# Antibody variants against Thermus thermophilus CutA

The target is CutA, the divalent-cation tolerance protein of Thermus thermophilus. The site spans parts of two helices, two strands and their neighboring loops, and the binder is an antibody Fv. All structures and binding outcomes here are computed predictions, and none comes from an assay.

Target sequence: MEEVVLITVPSEEVARTIAKALVEERLAACVNIVPGLTSIYRWQGEVVEDQELLLLVKTTTHAFPKLKERVKALHPYTVPEIVALPIAEGNREYLDWLRENTG

Starting design: VH: QVQLQQSGPRLVRPSQTLSLTCAISGDSNINSNYLWSWIRQSPSRGLEWLGRTYYVSEWKNYYAVSVKSRITVNPDTSRNQFTLQLNSVTPEDTALYYCARMMAGPKPSYAFDYWGQGTLVTVSS VL: QSALTQPASVSGSPGQSITISCTGTSSNIGHLDFVSWYQQHPDKAPKVLLYDVSKRPSGVSSRFSGSKSGNTASLTISGLQAEDQADYHCSSYDIDKILVFGGGTKLTVL

Backbone model:
Amino acid sequence: MEEVVLITVPSEEVARTIAKALVEERLAACVNIVPGLTSIYRWQGEVVEDQELLLLVKTTTHAFPKLKERVKALHPYTVPEIVALPIAEGNREYLDWLRENTG
Amino acid sequence: QVQLQQSGPRLVRPSQTLSLTCAISGDSNINSNYLWSWIRQSPSRGLEWLGRTYYVSEWKNYYAVSVKSRITVNPDTSRNQFTLQLNSVTPEDTALYYCARMMAGPKPSYAFDYWGQGTLVTVSS
Amino acid sequence: QSALTQPASVSGSPGQSITISCTGTSSNIGHLDFVSWYQQHPDKAPKVLLYDVSKRPSGVSSRFSGSKSGNTASLTISGLQAEDQADYHCSSYDIDKILVFGGGTKLTVL
Repeated sequence: MEEVVLITVPSEEVARTIAKALVEERLAACVNIVPGLTSIYRWQGEVVEDQELLLLVKTTTHAFPKLKERVKALHPYTVPEIVALPIAEGNREYLDWLRENTG
Repeated sequence: QVQLQQSGPRLVRPSQTLSLTCAISGDSNINSNYLWSWIRQSPSRGLEWLGRTYYVSEWKNYYAVSVKSRITVNPDTSRNQFTLQLNSVTPEDTALYYCARMMAGPKPSYAFDYWGQGTLVTVSS
Repeated sequence: QSALTQPASVSGSPGQSITISCTGTSSNIGHLDFVSWYQQHPDKAPKVLLYDVSKRPSGVSSRFSGSKSGNTASLTISGLQAEDQADYHCSSYDIDKILVFGGGTKLTVL
């Protein structure tokens, strides 16, 4: 099953490092790096605001366990955000390409 | 408030193991989502981070490259403390040793908000 | 040698502003925004002044500010006061999941 995995990262250098590793190792077919993410969350009783980047990772359910471990190894956070969403529908030719380039 | 209280020997002979303990008291415990580190300071090297331990579903450790082959940082949840063991010490390991807590969260700041009082350890014959 | 480079000493007069630099590499300061600064008075443990490049913990004076450009982070102390005379240390997270410190800077208030 095809998935989009959401990963937040603290810098462009980390984003590129993770994205390149995932594509080169065929753990993802494609990674989009989306800059300009503002993250607002509660921390130590305060609401805090950070600037981050979002990775949109196109992959499969089969590749996800190794993808997760690889991202954890490269990610500087102690608890990185790695959340998979199933692709319910899509352009069939694109999804075929995604599967052919993952694994 | 959080307090970090250090204990351990102040003189260690070359080739022996340096062992220090950091006891945690106040509003924090070792099981919390904080990271727990050892840092040392010497005139020639300044401050030097040695390693950390922390719990996220399991205990994890990271160590400085310079001491990686000789160091162990161990949590002790029953006593709310953590320890430093540094094997095969030489006079180059003479330093003022600190334990410290890292500011925590899913995105840690990797900054030390509470420090122990320091323990000057001399390595000599 | 320290992984981060700081000047050995800096001086200033009361009321002046001074800046302390901390230069690393693309694997630490240039890669991530996990830079912190510590003040250390004689015979005392270091005290955090800034984290995440420019954030101040509660209780730290707004006279202390921080910035970063490329591989260099900077601590600026405005309105210099006698009690600011101390050693100042920078630190950074490194992509190898370790932390590195600068060699320290002795600030003398004239």

Numbering is sequential along each chain, not by an antibody scheme. Initially, CDR-H3 lies against target W43, D50 and the P76–T78 loop, while CDR-L1 reaches target S11, E13 and V14. Each trial edits the working design, the best so far, and is compared with it.

## CDR-H3 near target D50

Trial 1 combines heavy-chain K107Y and P108E. The lysine forms a salt bridge with target D50 and rests against Y77, and the proline contacts target T78. Predicted affinity falls. No reliable pose emerges, but removing a positive charge and adding a negative one near an aspartate is plausibly unfavorable.

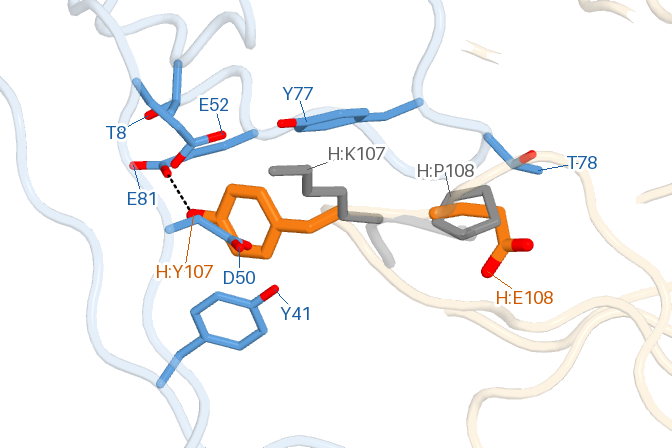
Heavy-chain K107Y and P108E near target D50, Y77 and T78, with old side chains gray, new ones orange and target residues blue. Here and below, any dashes link polar atoms that lie close in one sampled model; the discussion ignores those that don't recur across predictions.

Trial 2 replaces the same salt-bridging lysine alone, with heavy-chain K107I. The variant is predicted to bind more weakly. Its placement is uncertain, though isoleucine's inability to pair with target D50 is a likely cause.

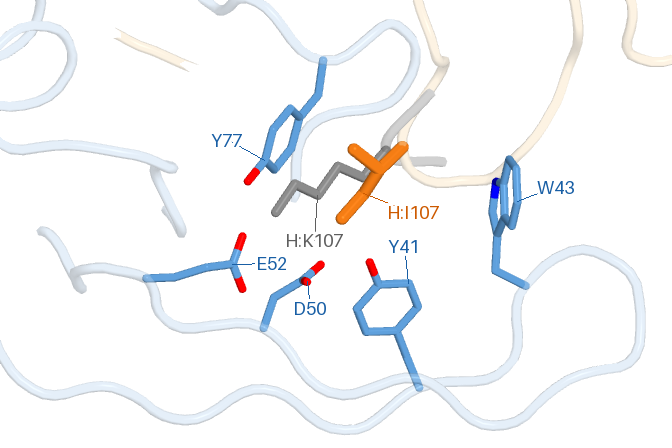
Heavy-chain K107I beside target W43, D50 and Y77.

## The target loop from P76 to V79

In trial 3, light-chain Y93I replaces a ring that lies against target P76. Predicted affinity is about the same, and the edit is not kept. Isoleucine makes no lasting contact, but new hydrogen bonds from the heavy-chain P106 backbone to target T78 may compensate.

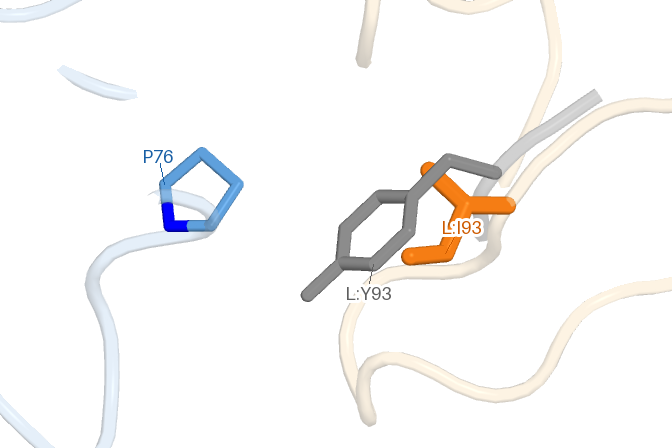
Light-chain Y93I beside target P76.

Trial 4 pairs heavy-chain G105F with light-chain L32V. The glycine backbone hydrogen-bonds to target T78, and the leucine touches target V14 and P76. The pair is predicted to boost binding, and both edits enter the working design. The phenylalanine covers target W43, T78 and V79, the valine meets target P10, and heavy-chain P106 takes over hydrogen bonding to T78. Added nonpolar burial probably outweighs a lost salt bridge between light-chain K55 and target D50, although neither edit can be credited alone.

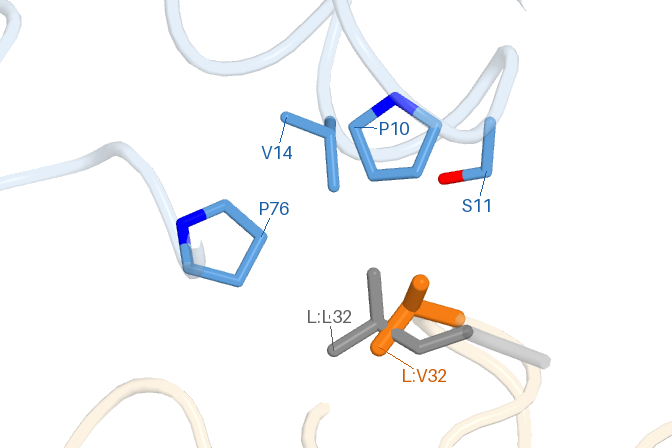
Light-chain L32V among target P10, V14 and P76.

## CDR-H3 around target W43, and the flanking loops

Trial 5 makes heavy-chain N29I and M103I. The asparagine has no stable contact, and the methionine only grazes target Q44. The ranking hardly moves, so neither edit is retained. Heavy-chain I29 stays off the target and I103 reaches target W43, a gain perhaps offset by the loss of heavy-chain P106's hydrogen bonds to target T78.

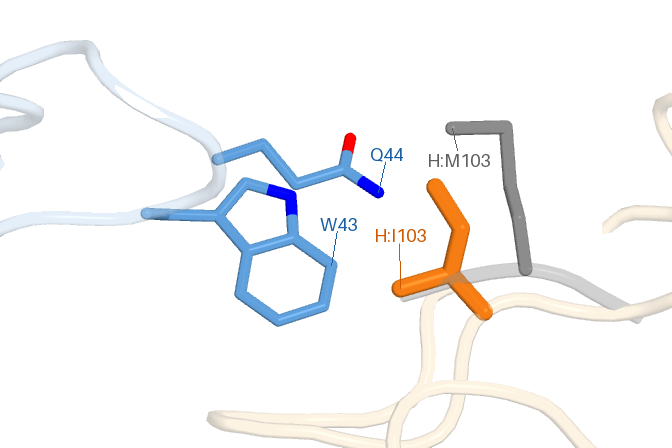
Heavy-chain M103I beside target W43 and Q44.

Trial 6 joins heavy-chain S109T to light-chain H31L. The serine makes no consistent contact, while the histidine touches target E13 and V14 and bonds to S11 through its backbone. Predicted affinity holds level, and both edits are set aside. Leucine reproduces the histidine's contacts and threonine adds none, which may explain the result.

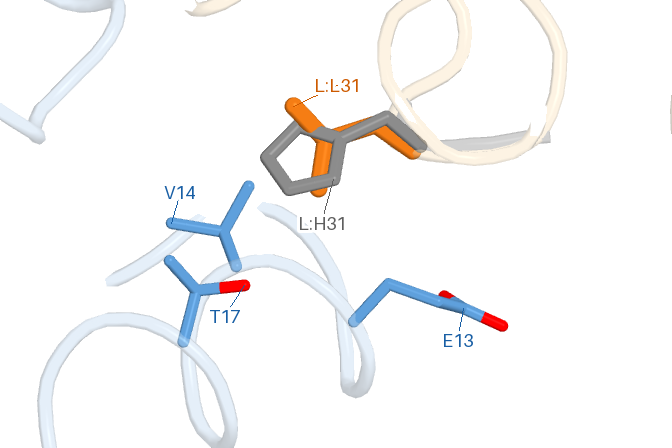
Light-chain H31L beside target E13, V14 and T17.

Trial 7 brings together heavy-chain M103I and S109T, where only the methionine brushes the target, at Q44. This variant ranks slightly higher and becomes the working design. Both new side chains contact target W43, the isoleucine also meets Q44, and the backbones of heavy-chain A104 and K107 bond to target T78 and W43, respectively. Neither edit helps in its earlier pairing, so the two β-branched residues may shape the loop jointly.

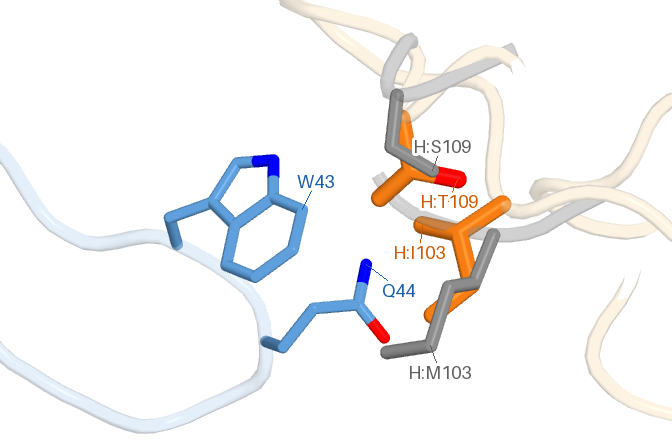
Heavy-chain M103I and S109T with target W43 and Q44.

Trial 8 tests heavy-chain K107R at the lysine that contacts target W43, D50 and Y77. Predicted binding is essentially unchanged, and lysine stays. Arginine forms its salt bridge with target E52 instead, touches Y41 and hydrogen-bonds to Y77. Either positive side chain appears to suit this acidic, aromatic patch.

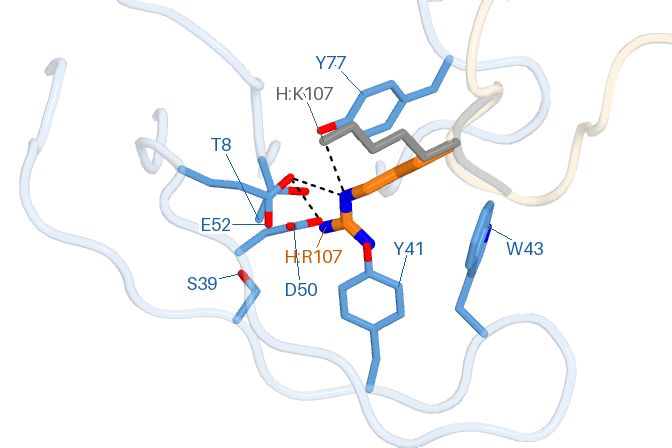
Heavy-chain K107R among target Y41, D50, E52 and Y77.

Trial 9 introduces heavy-chain A104H and P108I. The alanine backbone bonds to target T78, and the proline sits against Y77 and T78. Predicted affinity is lower. Histidine hydrogen-bonds to target W43, the new isoleucine retains only T78, and heavy-chain I103 loses its target contacts. The larger residues may rearrange the loop.

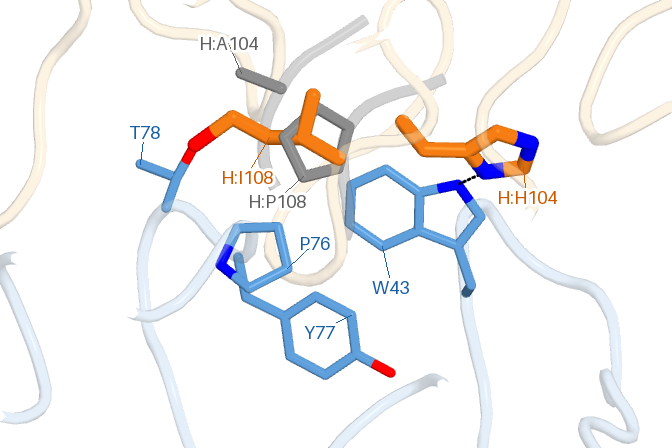
Heavy-chain A104H and P108I near target W43, Y77 and T78.

## CDR-L1 at the target helix, with CDR-H1 and CDR-L3

Trial 10 combines heavy-chain N33D, at a position without steady contact, and light-chain H31L, where histidine now touches target S11, V14 and T17. The variant ranks about level and is not adopted. Leucine keeps target S11 and V14 and trades T17 for E13, apparently an even exchange, while the aspartate stays unengaged.

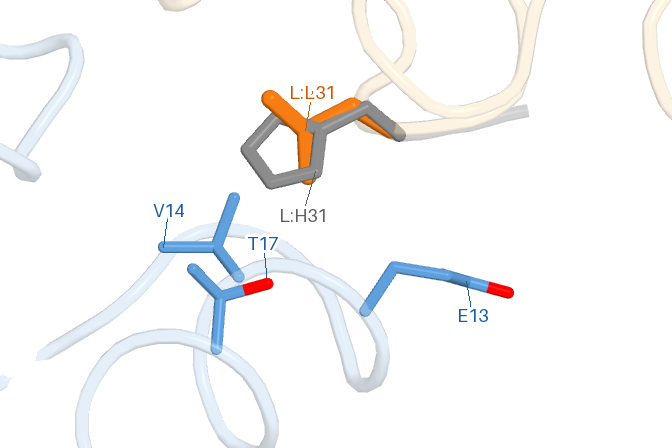
Light-chain H31L near target E13, V14 and T17.

Trial 11 makes light-chain H31F and Y93L, replacing that histidine and the tyrosine against target P76. Predicted affinity barely changes, leaving the working design as it is. Phenylalanine contacts target E13 and V14, whereas leucine only skims P76, so a gain and a loss could be cancelling.

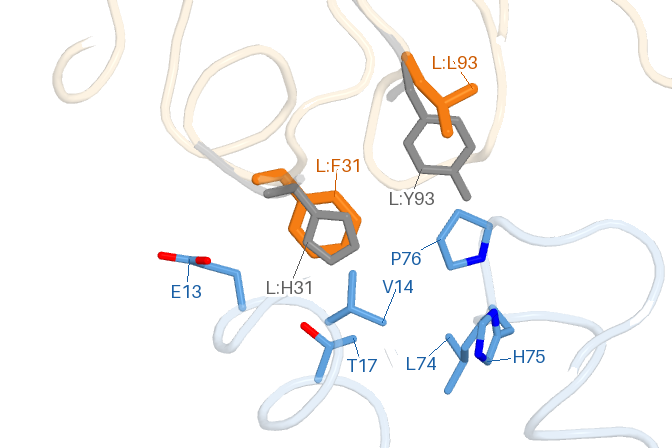
Light-chain H31F and Y93L with target E13, V14 and P76.

Trial 12 applies light-chain H31F alone to the histidine at target S11, V14 and T17. The variant is predicted to bind more tightly and is carried forward. The backbone bond to target S11 persists, the ring lies on E13 and V14, and light-chain K55 regains its salt bridge with target D50. A nonpolar ring probably fits this helix better than histidine or leucine. The contrast with trial 11 suggests that light-chain Y93L carries a cost.

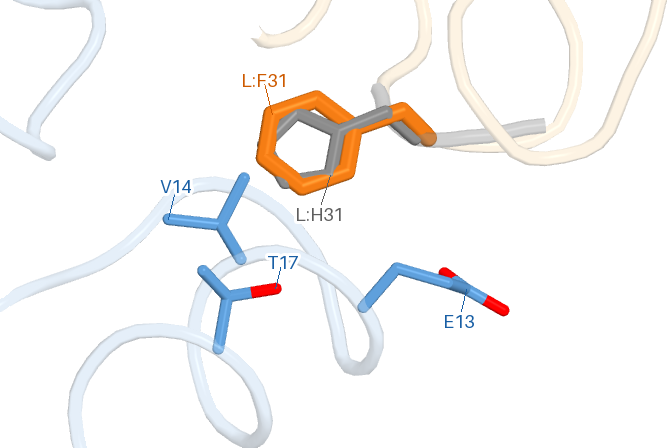
Light-chain H31F beside target E13, V14 and T17.

Trial 13 pairs light-chain F31L and I95P. The phenylalanine covers target E13 and V14, and the isoleucine just reaches T17. Predicted affinity falls sharply. Leucine keeps the ring's contacts, proline has no stable ones, and heavy-chain A104 loses its bond to target T78. Proline may distort CDR-L3, compounding the loss of the ring.

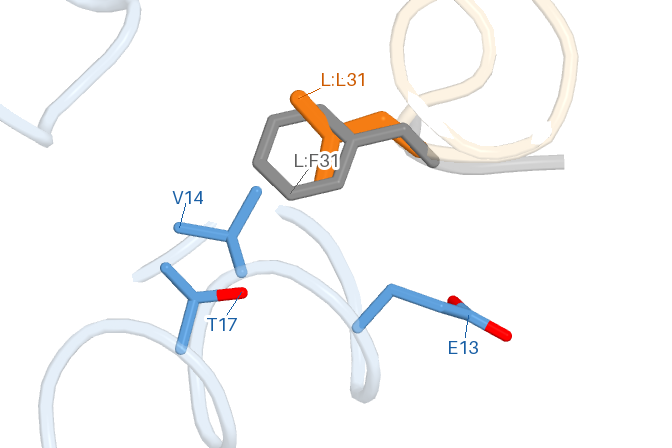
Light-chain F31L beside target E13, V14 and T17.

Trial 14 combines heavy-chain N33D, at the unengaged asparagine, with light-chain F31H, at the ring on target E13 and V14. The edits are predicted to diminish binding. Aspartate touches target W43, and histidine returns to V14 and T17. Undoing the edit of trial 12 is the likeliest cause.

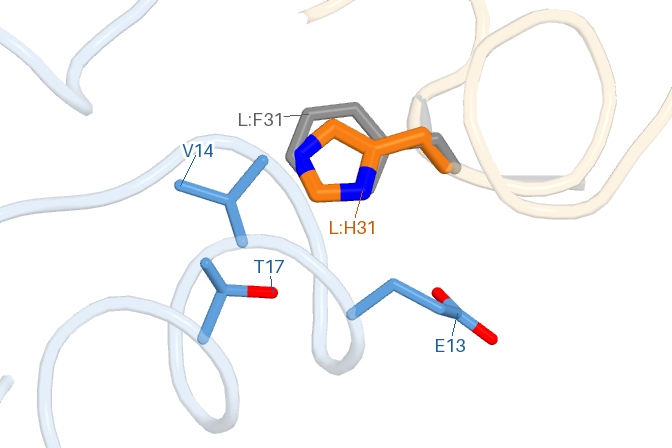
Light-chain F31H near target E13, V14 and T17.

## The heavy-chain loops and CDR-L3

Trial 15 makes heavy-chain A104Y and light-chain Y93Q. The alanine backbone bonds to target T78, and the original tyrosine contacts target P76. The variant ranks far lower. It cannot be placed with confidence, so contacts offer no explanation, though a bulky ring may crowd CDR-H3.

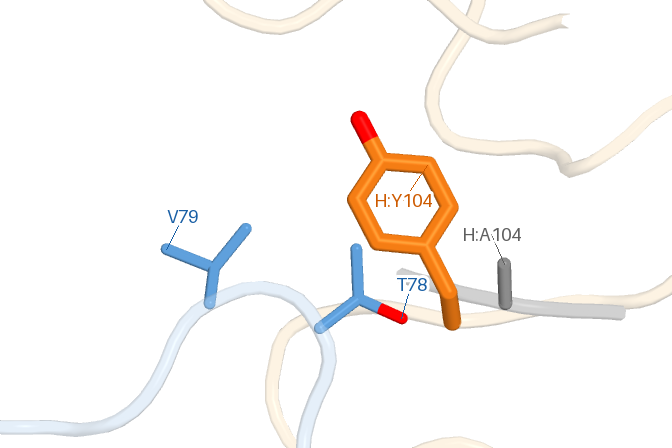
Heavy-chain A104Y beside target T78 and V79.

Trial 16 isolates heavy-chain N33D, where asparagine has no regular target partner. Predicted affinity stays about the same, and the edit is dropped. Aspartate likewise finds no partner, and its neutral effect points to light-chain F31H as the cost in trial 14.

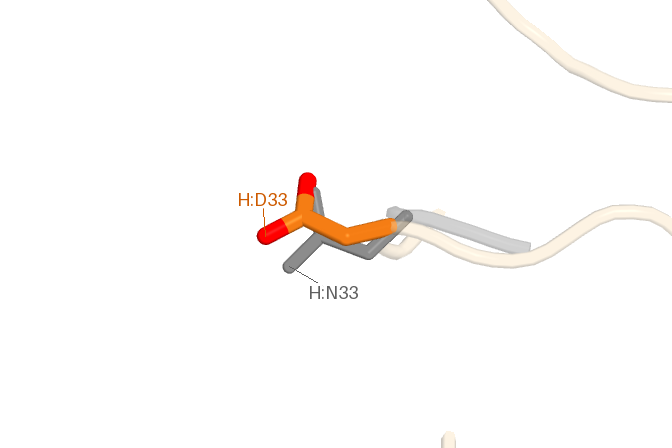
Heavy-chain N33D, with no target residue close enough to draw.

Trial 17 combines heavy-chain K107M and light-chain Y93I. The lysine engages target W43, D50 and Y77, and the tyrosine meets P76. The variant is predicted to bind much more weakly. No dependable pose results. Loss of the positive charge fits trials 1 and 2, but the light-chain edit may contribute.

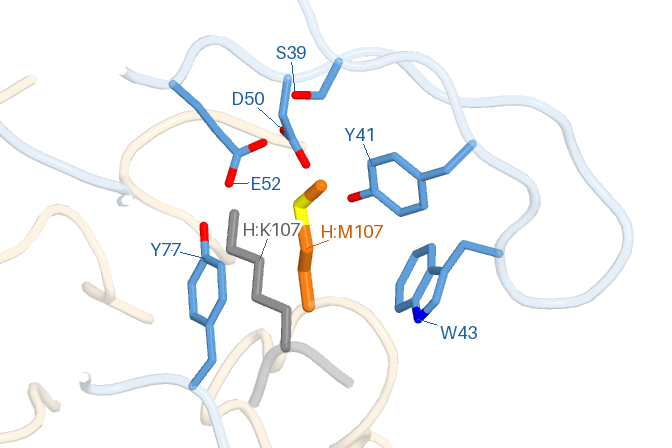
Heavy-chain K107M among target W43, D50, E52 and Y77.

Trial 18 tests heavy-chain P108Y at the proline against target Y77 and T78. Predicted affinity is far lower. The pose shifts, tyrosine lies on target T78 and V79, and heavy-chain I103, A104 and F105 each lose a contact. The compact, rigid proline probably holds CDR-H3 in register.

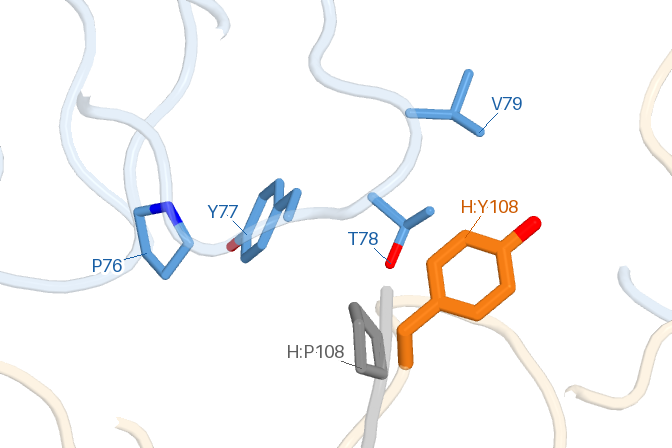
Heavy-chain P108Y near target Y77, T78 and V79.

## The whole interface

The best design overall comes from trial 12 and carries heavy-chain M103I, G105F and S109T with light-chain H31F and L32V. It ranks far higher than the start, and its interface is predicted with moderate confidence.

Final design: VH: QVQLQQSGPRLVRPSQTLSLTCAISGDSNINSNYLWSWIRQSPSRGLEWLGRTYYVSEWKNYYAVSVKSRITVNPDTSRNQFTLQLNSVTPEDTALYYCARMIAFPKPTYAFDYWGQGTLVTVSS VL: QSALTQPASVSGSPGQSITISCTGTSSNIGFVDFVSWYQQHPDKAPKVLLYDVSKRPSGVSSRFSGSKSGNTASLTISGLQAEDQADYHCSSYDIDKILVFGGGTKLTVL

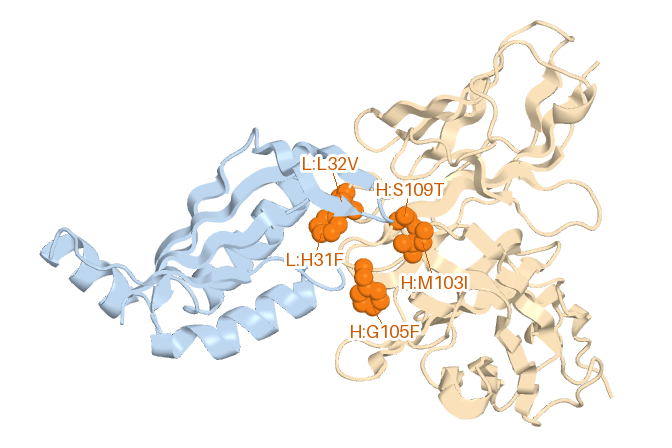
The final complex, with the target pale blue, the binder pale orange and side chains that differ from the start as orange spheres.

The predictions favor a CDR-H3 that covers target W43 and Y77–V79 while hydrogen-bonding to T78 through its backbone. They prefer a positive side chain at heavy-chain 107, near target D50 and E52, and proline at heavy-chain 108. Heavy-chain F105, β-branched I103 and T109, and a small residue at 104 are also favored, though only on the evidence of paired edits.

On the light chain, the predictions favor phenylalanine at 31 against the target helix and, less certainly, valine at 32 and tyrosine at 93 near target P10 and P76, respectively. They disfavor an uncharged residue at heavy-chain 107 and replacing heavy-chain P108. More tentatively, they argue against bulk at heavy-chain 104 and proline at light-chain 95.